# A minibinder against a Sulfurihydrogenibium Rrf2 family protein

The starting design was a 75-residue helical minibinder, modelled with its first helix lying across a helix-and-loop surface of an Rrf2 family protein from Sulfurihydrogenibium. All structures and binding effects described here came from calculation, not experiment.

Target sequence: MLSESVKDCIRALIYLALNQDKEYISVKEISEALNLPFFFLAKNIQKLVKEGILESYRGPKGGISFKKPINEIKIIDIIVAIDGDNLFKKCVLGFEECSDLNPCAIHHKWVPEREHLKGIFNATLYEIVNDIKQGKIKNIKL

Starting binder sequence: GPIAALEDYIADYFIDDPDAQRRAFETLMRLLAEQPGPGEEVRRAKEGVEAFFEDDDPAFYRRSNRILDRILARQ

Computed backbone of the complex, before any changes:
């Protein structure tokens, strides 16, 4: 459902948010810590910088940081920045759009589940990181 | 290795500069053509050009793949 790029970006941004003791963090550090392919992660980070979620700093100790507070960054913002809003607009059967006026065969069963997914993805990065720091997620994978 | 140096260079300086990235990959491909090293370095270079350019500069991506494939074929 979520692309590999979106999954990698969510993991990378959780890592960045958990390690804000540094002013900025190298994309290479994130790649190594999470065992993610460097070039694909770097390209996705570039998209997040372009979309105003991250900012980059040049120099021998260069890296990235958040451009806005993590309580203003929702999971849905990351999904849209990387893959666009197609998950929330396209028909689950692959037709061009999801429409009440011209529905696919399972549209009316899909729409409530899509809205539930939107609700899940409205979680902020702050809420997710706070749950992690409070130990609310047993045996967490990062 | 030359790939690791390119990763450091992009991470440190050029995460948001596509023109600089393109020039860095051009330089890398010239170096690999002269002294190819292990096939794995060339395959990692192919991953890099795919990640950055397949969608954004398909002509550069296709040219780069042809160059890198010829380098691999010599090994």
């Amino acid at each position: 459902m979520l692309s590999e790029s979106v999954k990698d970006c969510i993991r990378a941004l959780i890592y960045l948010a958990l390690n804000q003791d540094k002013e900025y963090i190298s994309v290479k550090e994130i790649s190594e810590a999470l065992n993610l392919p460097f070039f694909f992660l770097a390209k996705n980070i570039q998209k997040l910088v372009k979309e105003g979620i991250l900012e980059s700093y040049r120099g021998p100790k260069g890296g990235i940081s958040f451009k806005k507070p993590i309580n203003e960054i929702k999971i849905i913002d990351i999904i849209v920045a990387i893959d666009g809003d197609n998950l929330f607009k396209k028909c689950v059967l692959g037709f061009e759009e999801c429409s009440d006026l011209n529905p696919c065969a399972i549209h009316h069963k899909w729409v409530p589940e899509r809205e539930h997914l939107k609700g899940i993805f409205n979680a902020t990065l702050y809420e997710i990181v706070n749950d992690i720091k409070q130990g609310k997620i047993k045996n967490i994978k990062l | 290795g030359p790939i690791a140096a390119l990763e450091d260079y992009i991470a440190d300086y050029f995460i948001d500069d596509p023109d600089a990235q393109r020039r860095a990959f051009e330089t890398l491909m010239r170096l690999l053509a002269e002294q190819p090293g292990p096939g794995e370095e060339v395959r990692r270079a192919k991953e890099g050009v795919e990640a950055f350019f397949e969608d954004d500069d398909p002509a550069f991506y296709r040219r780069s793949n042809r160059i890198l494939d010829r380098i691999l074929a010599r090994q």

Along binder helix 1, I3, L6, E7, I10 and A11 covered the target's aromatic pair F38 and F39, while E7 and D8 formed salt bridges with target K28. At the end of that helix, binder D12 and Y13 met the target loop from R58 to P60.

In the binder loop that followed, I15 lay against target V27 and A42, and D16 and D17 paired with target R58. From helix 2, Q21 hydrogen-bonded to target Q46 and F25 leaned on target F39. Binder E50, A51 and F52 in helix 3 rested on the target helix bearing F39, F40, A42 and K43, and binder D56 paired with that lysine.

## 1. D12R

The binder was changed by D12R, and predicted binding improved. At the end of helix 1, the aspartate had made a backbone-to-backbone hydrogen bond with target G59. Arginine kept it and added a bond to the backbone of target P60. Its long side chain can donate hydrogen bonds to exposed carbonyls, which probably suited this loop. This design became the current lead.

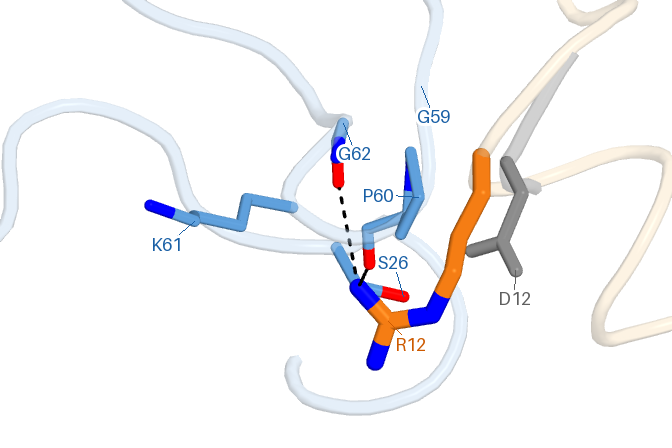
D12R near target S26 and G59 to G62, with the old side chain gray, the new one orange and target residues blue. In every panel, a dashed line is a polar contact in that particular model; the text counts only contacts that most of the models share.

## 2. A4S

With A4S, the binder was predicted to grip the target about as well as the current lead. Binder A4, early in helix 1, hydrogen-bonded to target K28 through its backbone, and serine added a side-chain bond to the same lysine. Such bonds compete with water, which may be why it brought no gain. The change was not kept.

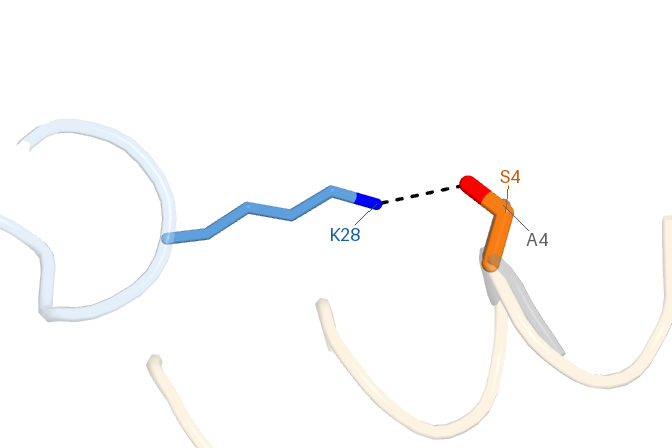
A4S beside target K28.

## 3. G48L

On this prediction, G48L would make binding much weaker. Binder G48, in helix 3, only grazed target F39, and with leucine the binder could not be placed reliably on the target. The glycine may have left room needed by F39 or by the binder's own helices, so I would not read its light contact as spare space.

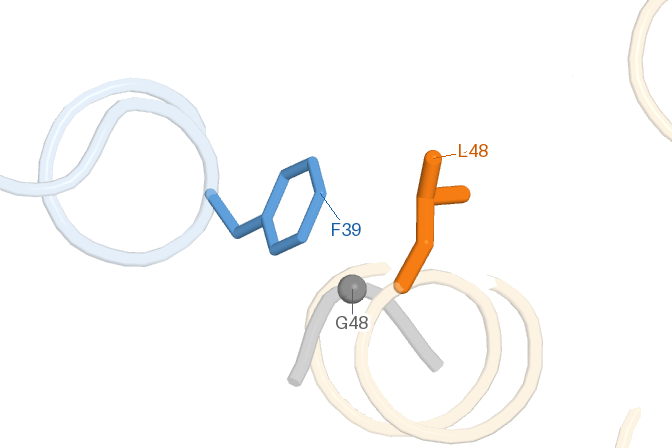
G48L beside target F39.

## 4. G48R

With G48R, the design ranked far below the current lead in predicted binding. Again, the glycine's glancing contact with target F39 gave way to a complex with no dependable arrangement. A hydrophobic and a charged replacement had now fared alike, suggesting that the trouble at this position was bulk. Glycine stayed.

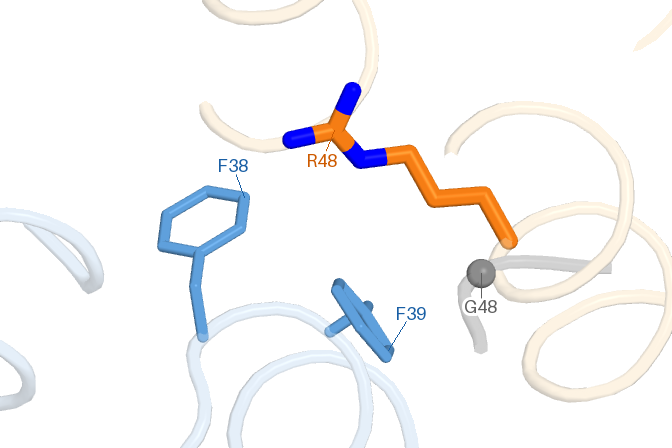
G48R near target F38 and F39.

## 5. Y13A

The Y13A design, built from the current lead, was the weaker binder in the model. The tyrosine, at the end of helix 1, had lain over target G59 and P60. Alanine kept the backbone hydrogen bond to target R58 but lost that packing. Nearby, binder I15 left target V27, D16 lost its bond to target S56, and D17 its salt bridge to R58. Glycine and proline offer a ring a good resting surface, and tyrosine probably steadied the adjoining binder loop too.

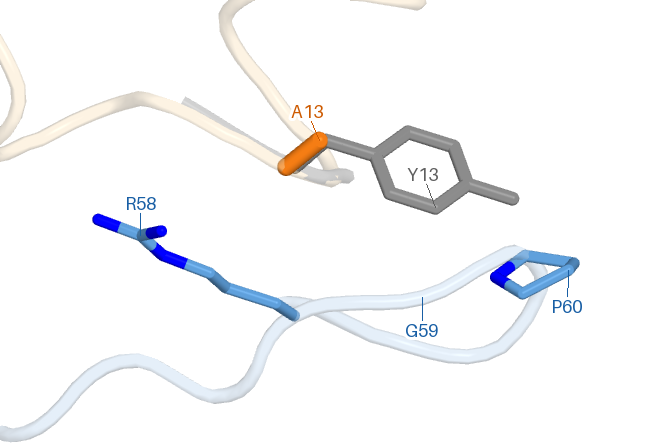
Y13A with target R58, G59 and P60.

## 6. I10A

In silico, I10A lowered affinity for the target. From helix 1, the isoleucine had touched both target F38 and F39, whereas alanine reached only F38. Binder A4 also lost its bond to target K28, and binder Y13 and I15 came away from target P60 and V27, respectively. Filling the space beside both rings seemed to help seat the whole helix, and isoleucine was retained.

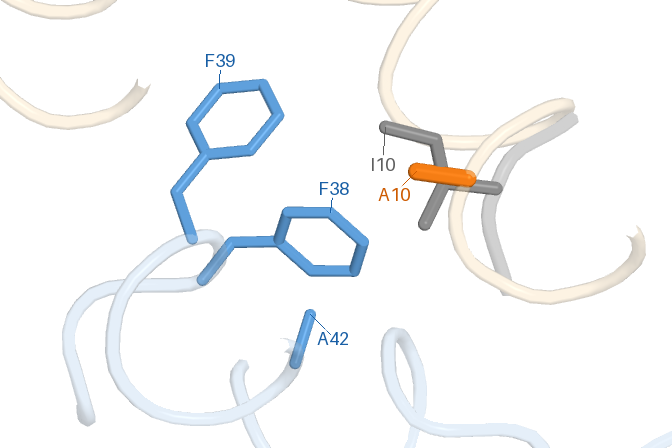
I10A with target F38, F39 and A42.

## 7. A4E

The change A4E had no net effect on computed binding. Glutamate kept the backbone hydrogen bond to target K28 but formed no salt bridge with it, despite the complementary charge. That lysine already had acidic partners on helix 1 in the starting design, so another may have had little to offer. The current lead stood.

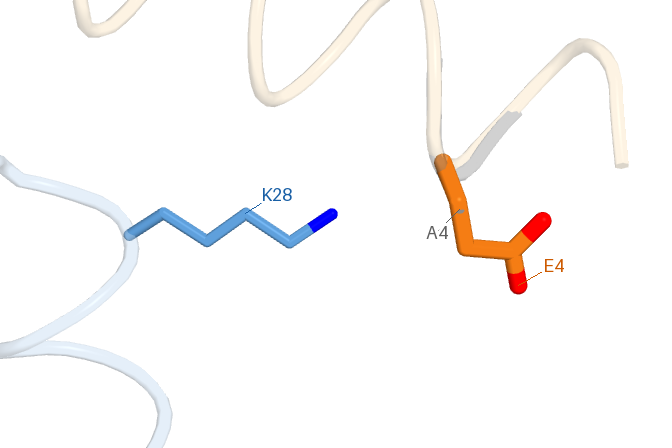
A4E beside target K28.

## 8. R12F

With R12F, the binder was expected to hold the target far less well. Binder R12 had hydrogen-bonded to the backbone of target G59 and P60, while the phenylalanine design gave no trustworthy binding geometry to compare. A rigid ring with no hydrogen-bond donor plausibly fitted poorly against the loop's polar backbone, so arginine stayed.

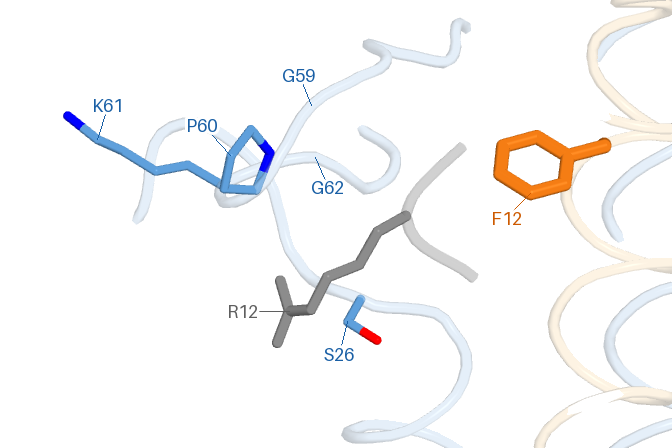
R12F laid onto the earlier design's pose, with target S26 and G59 to G62.

## 9. E7W

The prediction was that E7W would weaken binding severely. Binder E7 had done double duty in helix 1, pairing its charge with target K28 while lying against target F38 and F39. With tryptophan, no convincing placement emerged. Losing the salt bridge, crowding the aromatic pair, or both could account for that, and this design could not separate them.

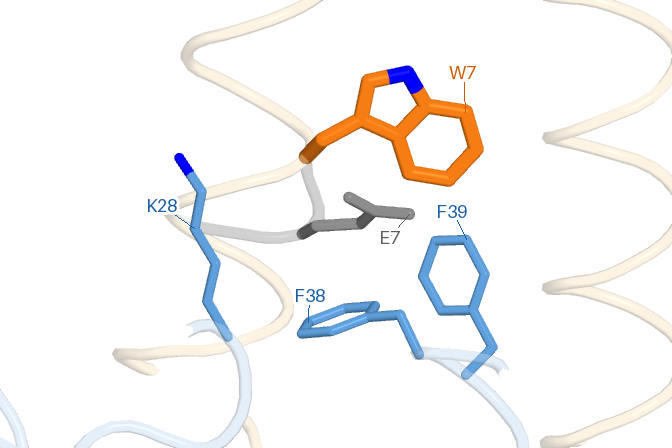
E7W with target K28, F38 and F39.

## 10. A4W

With A4W, the binder likely ranked alongside the current lead in predicted affinity. Tryptophan lay against target K28, replacing the backbone hydrogen bond that alanine had made. Small polar, acidic and large aromatic side chains had all been tolerated without benefit, as one might expect at the rim of an interface. Alanine was kept.

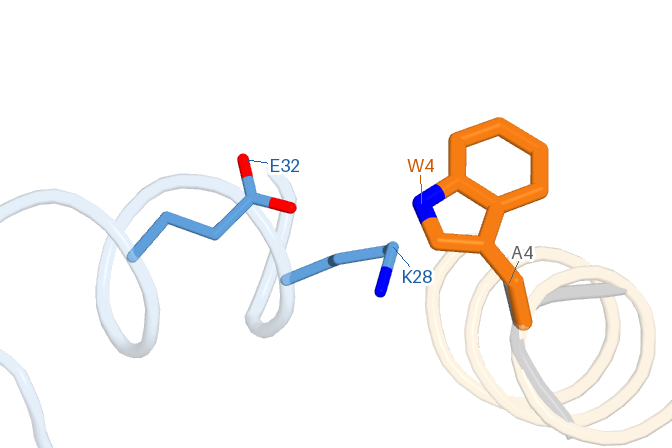
A4W near target K28 and E32.

## 11. F14I

Built from the current lead, the F14I design was predicted to be the stronger binder. Position 14 sat in the binder loop just after helix 1, and neither side chain made a persistent contact with the target, so the contacts did not explain the gain. An effect on the loop's shape or internal packing is possible. The current lead now carried D12R/F14I.

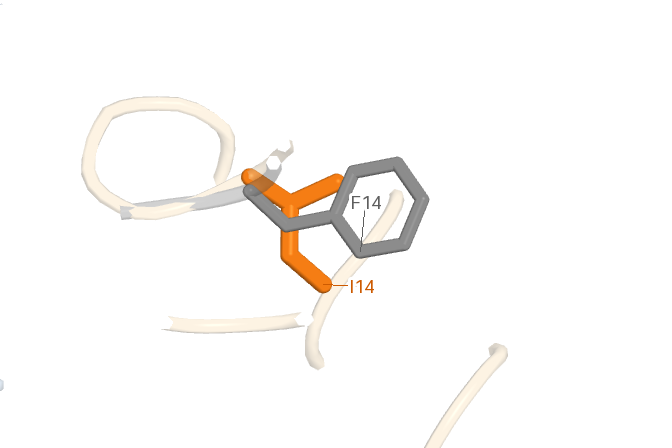
F14I, with no target residue close enough to be drawn.

## 12. D16W

By calculation, D16W reduced affinity relative to the current lead. In the same binder loop, aspartate had hydrogen-bonded to target S56 and formed a salt bridge with target R58. Tryptophan lay against both but made neither polar interaction, and binder F52 lost contact with target K43. A hydroxyl beside a positive charge suits a carboxylate, and extra surface apparently could not replace that match.

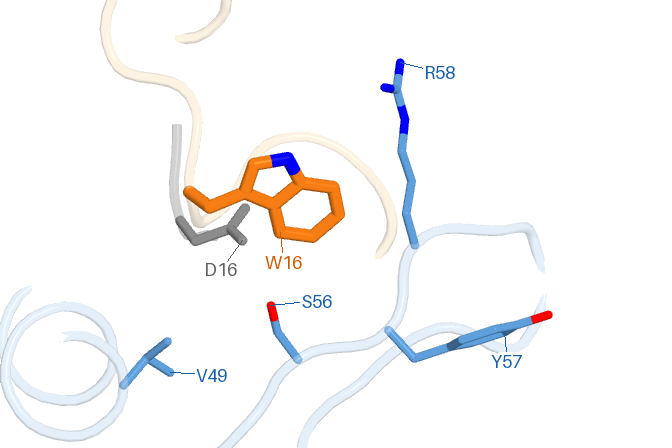
D16W with target V49, S56, Y57 and R58.

## 13. F52S

The binder was altered by F52S, with no net consequence for predicted binding. The phenylalanine in helix 3 had rested on target F39, A42 and K43, whereas serine only brushed F39 and K43. The bond from binder Q21 to target Q46 and the contact of binder E50 with target F40 also disappeared. Those losses make the result hard to explain, unless this side of the interface contributed less than it appeared to. The change was not adopted.

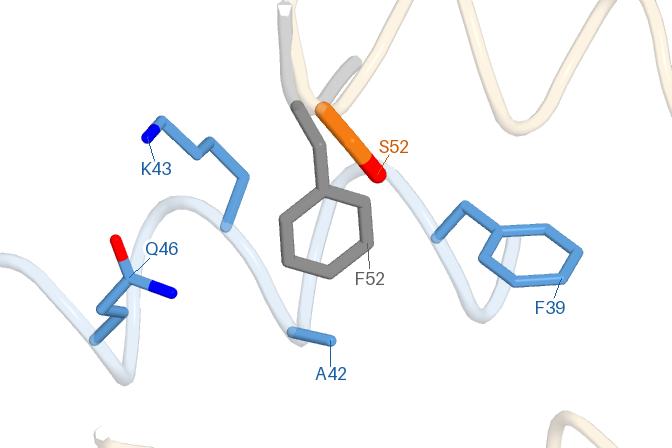
F52S with target F39, A42, K43 and Q46.

## 14. A11L

With A11L, the binder's modelled grip was far worse. Binder A11, in helix 1, had sat against target F38. Leucine reached target V27 as well, but binder I15 lost its own contact with V27, binder Y13 left target P60, and binder R12 lost the bond to the backbone of target G62 that it made in the current lead. The larger side chain probably acted as a wedge, unseating its neighbours.

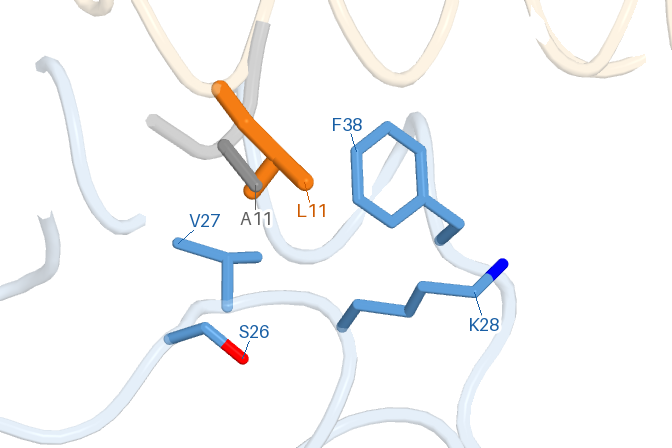
A11L with target S26, V27, K28 and F38.

## 15. R12K

On this prediction, R12K would leave binding essentially no different. In the current lead, binder R12 made its backbone bond with target G59, lay along P60 and hydrogen-bonded to the backbone of G62. Lysine kept all but the G62 bond, which therefore seemed dispensable. Set beside aspartate and phenylalanine, this suggested a preference for a long, flexible, positive side chain. Arginine was retained.

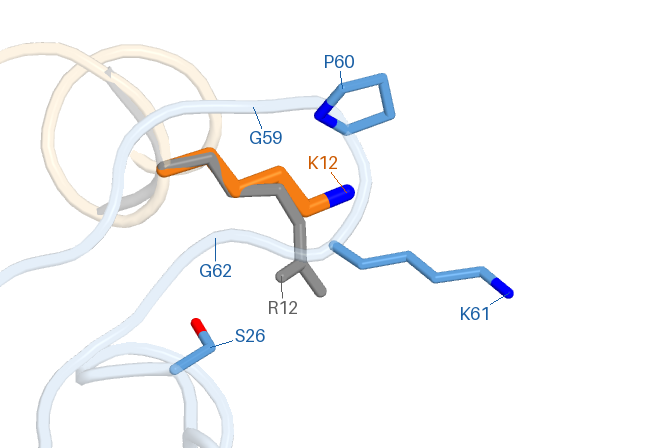
R12K near target S26 and G59 to G62.

## 16. I10F

With I10F, the design fell below the current lead as a predicted binder. Phenylalanine still touched target F38 and F39, but binder R12 came off target P60, binder Y13 lost its backbone bond to target R58, and binder I15 left target V27. Since alanine had also done worse, position 10 appeared to need a hydrophobic side chain of about isoleucine's size and shape.

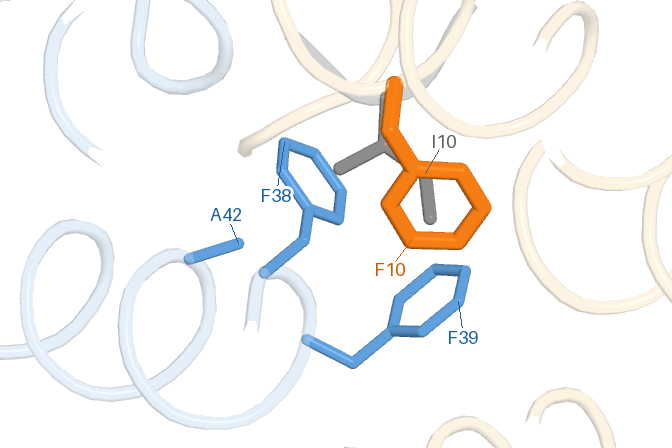
I10F with target F38, F39 and A42.

## 17. A51V

The A51V design was computed to bind neither more strongly nor more weakly than the current lead. In helix 3, valine kept alanine's contacts with target F39 and F40 and added K43, while binder E47 settled against both rings. In exchange, binder I3 and I10 lost target F39, and binder E50 lost target F40. The gains and losses seemed to cancel, and alanine stayed.

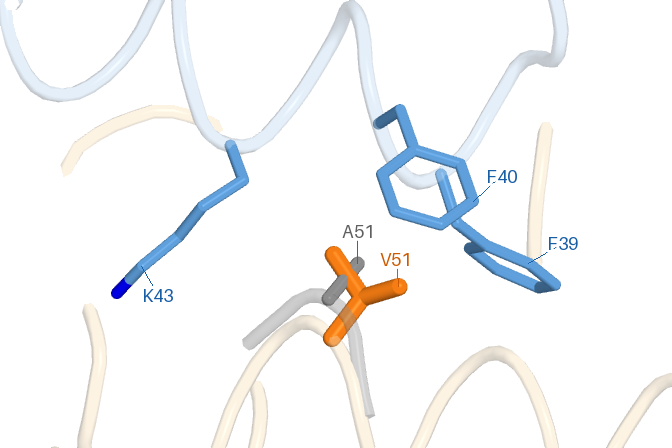
A51V with target F39, F40 and K43.

## 18. F52V

In silico, F52V left affinity about where it was. Like serine, valine gave up the ring's packing and only skimmed target F39 and K43. Binder Q21 and E50 again lost target Q46 and F40, respectively, although binder P18 now met Q46. This supported the inference that position 52 did not need a ring, but the change was not carried forward.

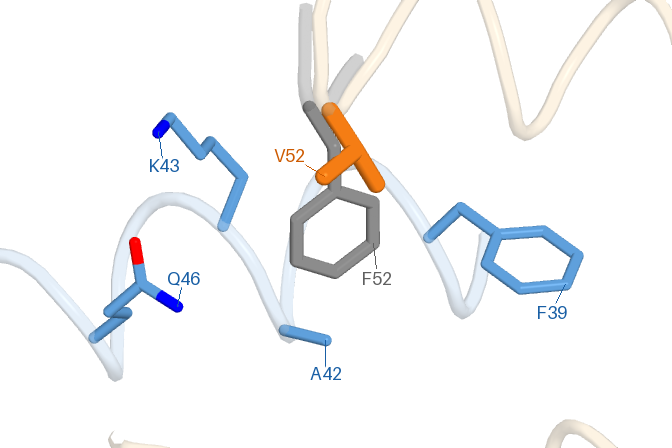
F52V with target F39, A42, K43 and Q46.

## 19. D56Y

Changing the binder by D56Y made no appreciable difference to predicted binding. The aspartate, in the loop after helix 3, had formed a salt bridge with target K43, which tyrosine scarcely reached. A peripheral ion pair is often worth little in water, and that may have been true here. The current lead was unchanged.

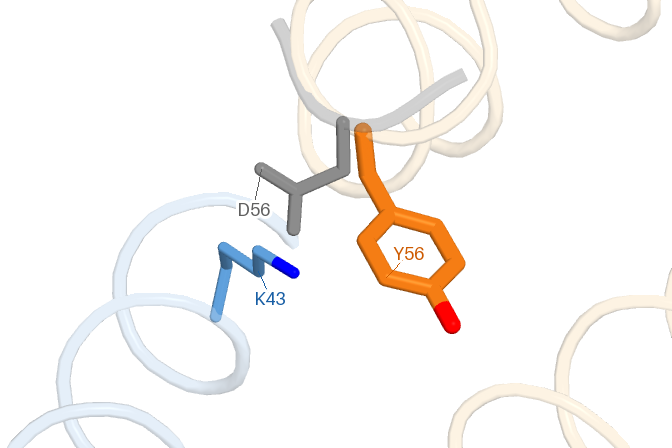
D56Y beside target K43.

## The final design and what the target wants

The best design overall was D12R/F14I. It was predicted to bind far better than the start, and its interface was modelled with confidence.

Final binder sequence: GPIAALEDYIARYIIDDPDAQRRAFETLMRLLAEQPGPGEEVRRAKEGVEAFFEDDDPAFYRRSNRILDRILARQ

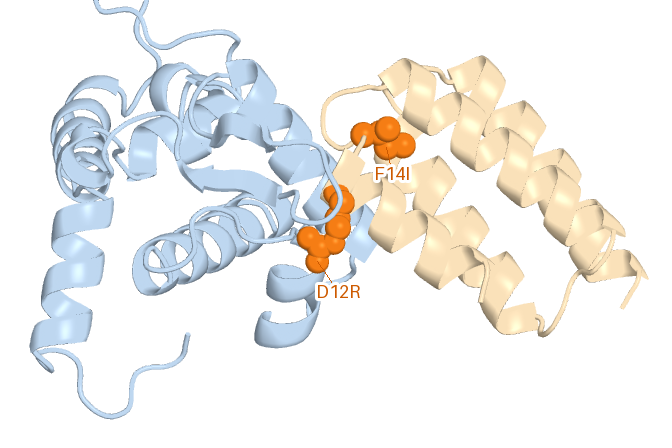
The whole final complex, with the target pale blue, the binder pale orange and the side chains changed by D12R/F14I as orange spheres.

The predictions favored a close fit of binder helix 1 over target F38 and F39: a medium-sized hydrophobic residue at position 10, a small one at 11, and glutamate at 7, where it could also pair with target K28. Along the target stretch from S56 to G62, they favored a long, positive side chain at binder position 12, tyrosine at 13 to cover target G59 and P60, and aspartate at 16 to meet target S56 and R58. Isoleucine was preferred to phenylalanine at binder position 14, despite making no lasting target contact.

The largest predicted penalties came from bulky replacements at binder positions 7, 11 and 48, and from phenylalanine at 12. Those are the changes to avoid, along with shrinking I10 or Y13 to alanine and putting a ring at 10 or 16. Binder positions 4, 51, 52 and 56 accepted every replacement tried without gain. In these models, an added contact was no guarantee of improvement, and the better designs kept helix 1 and its following loop seated together on the target.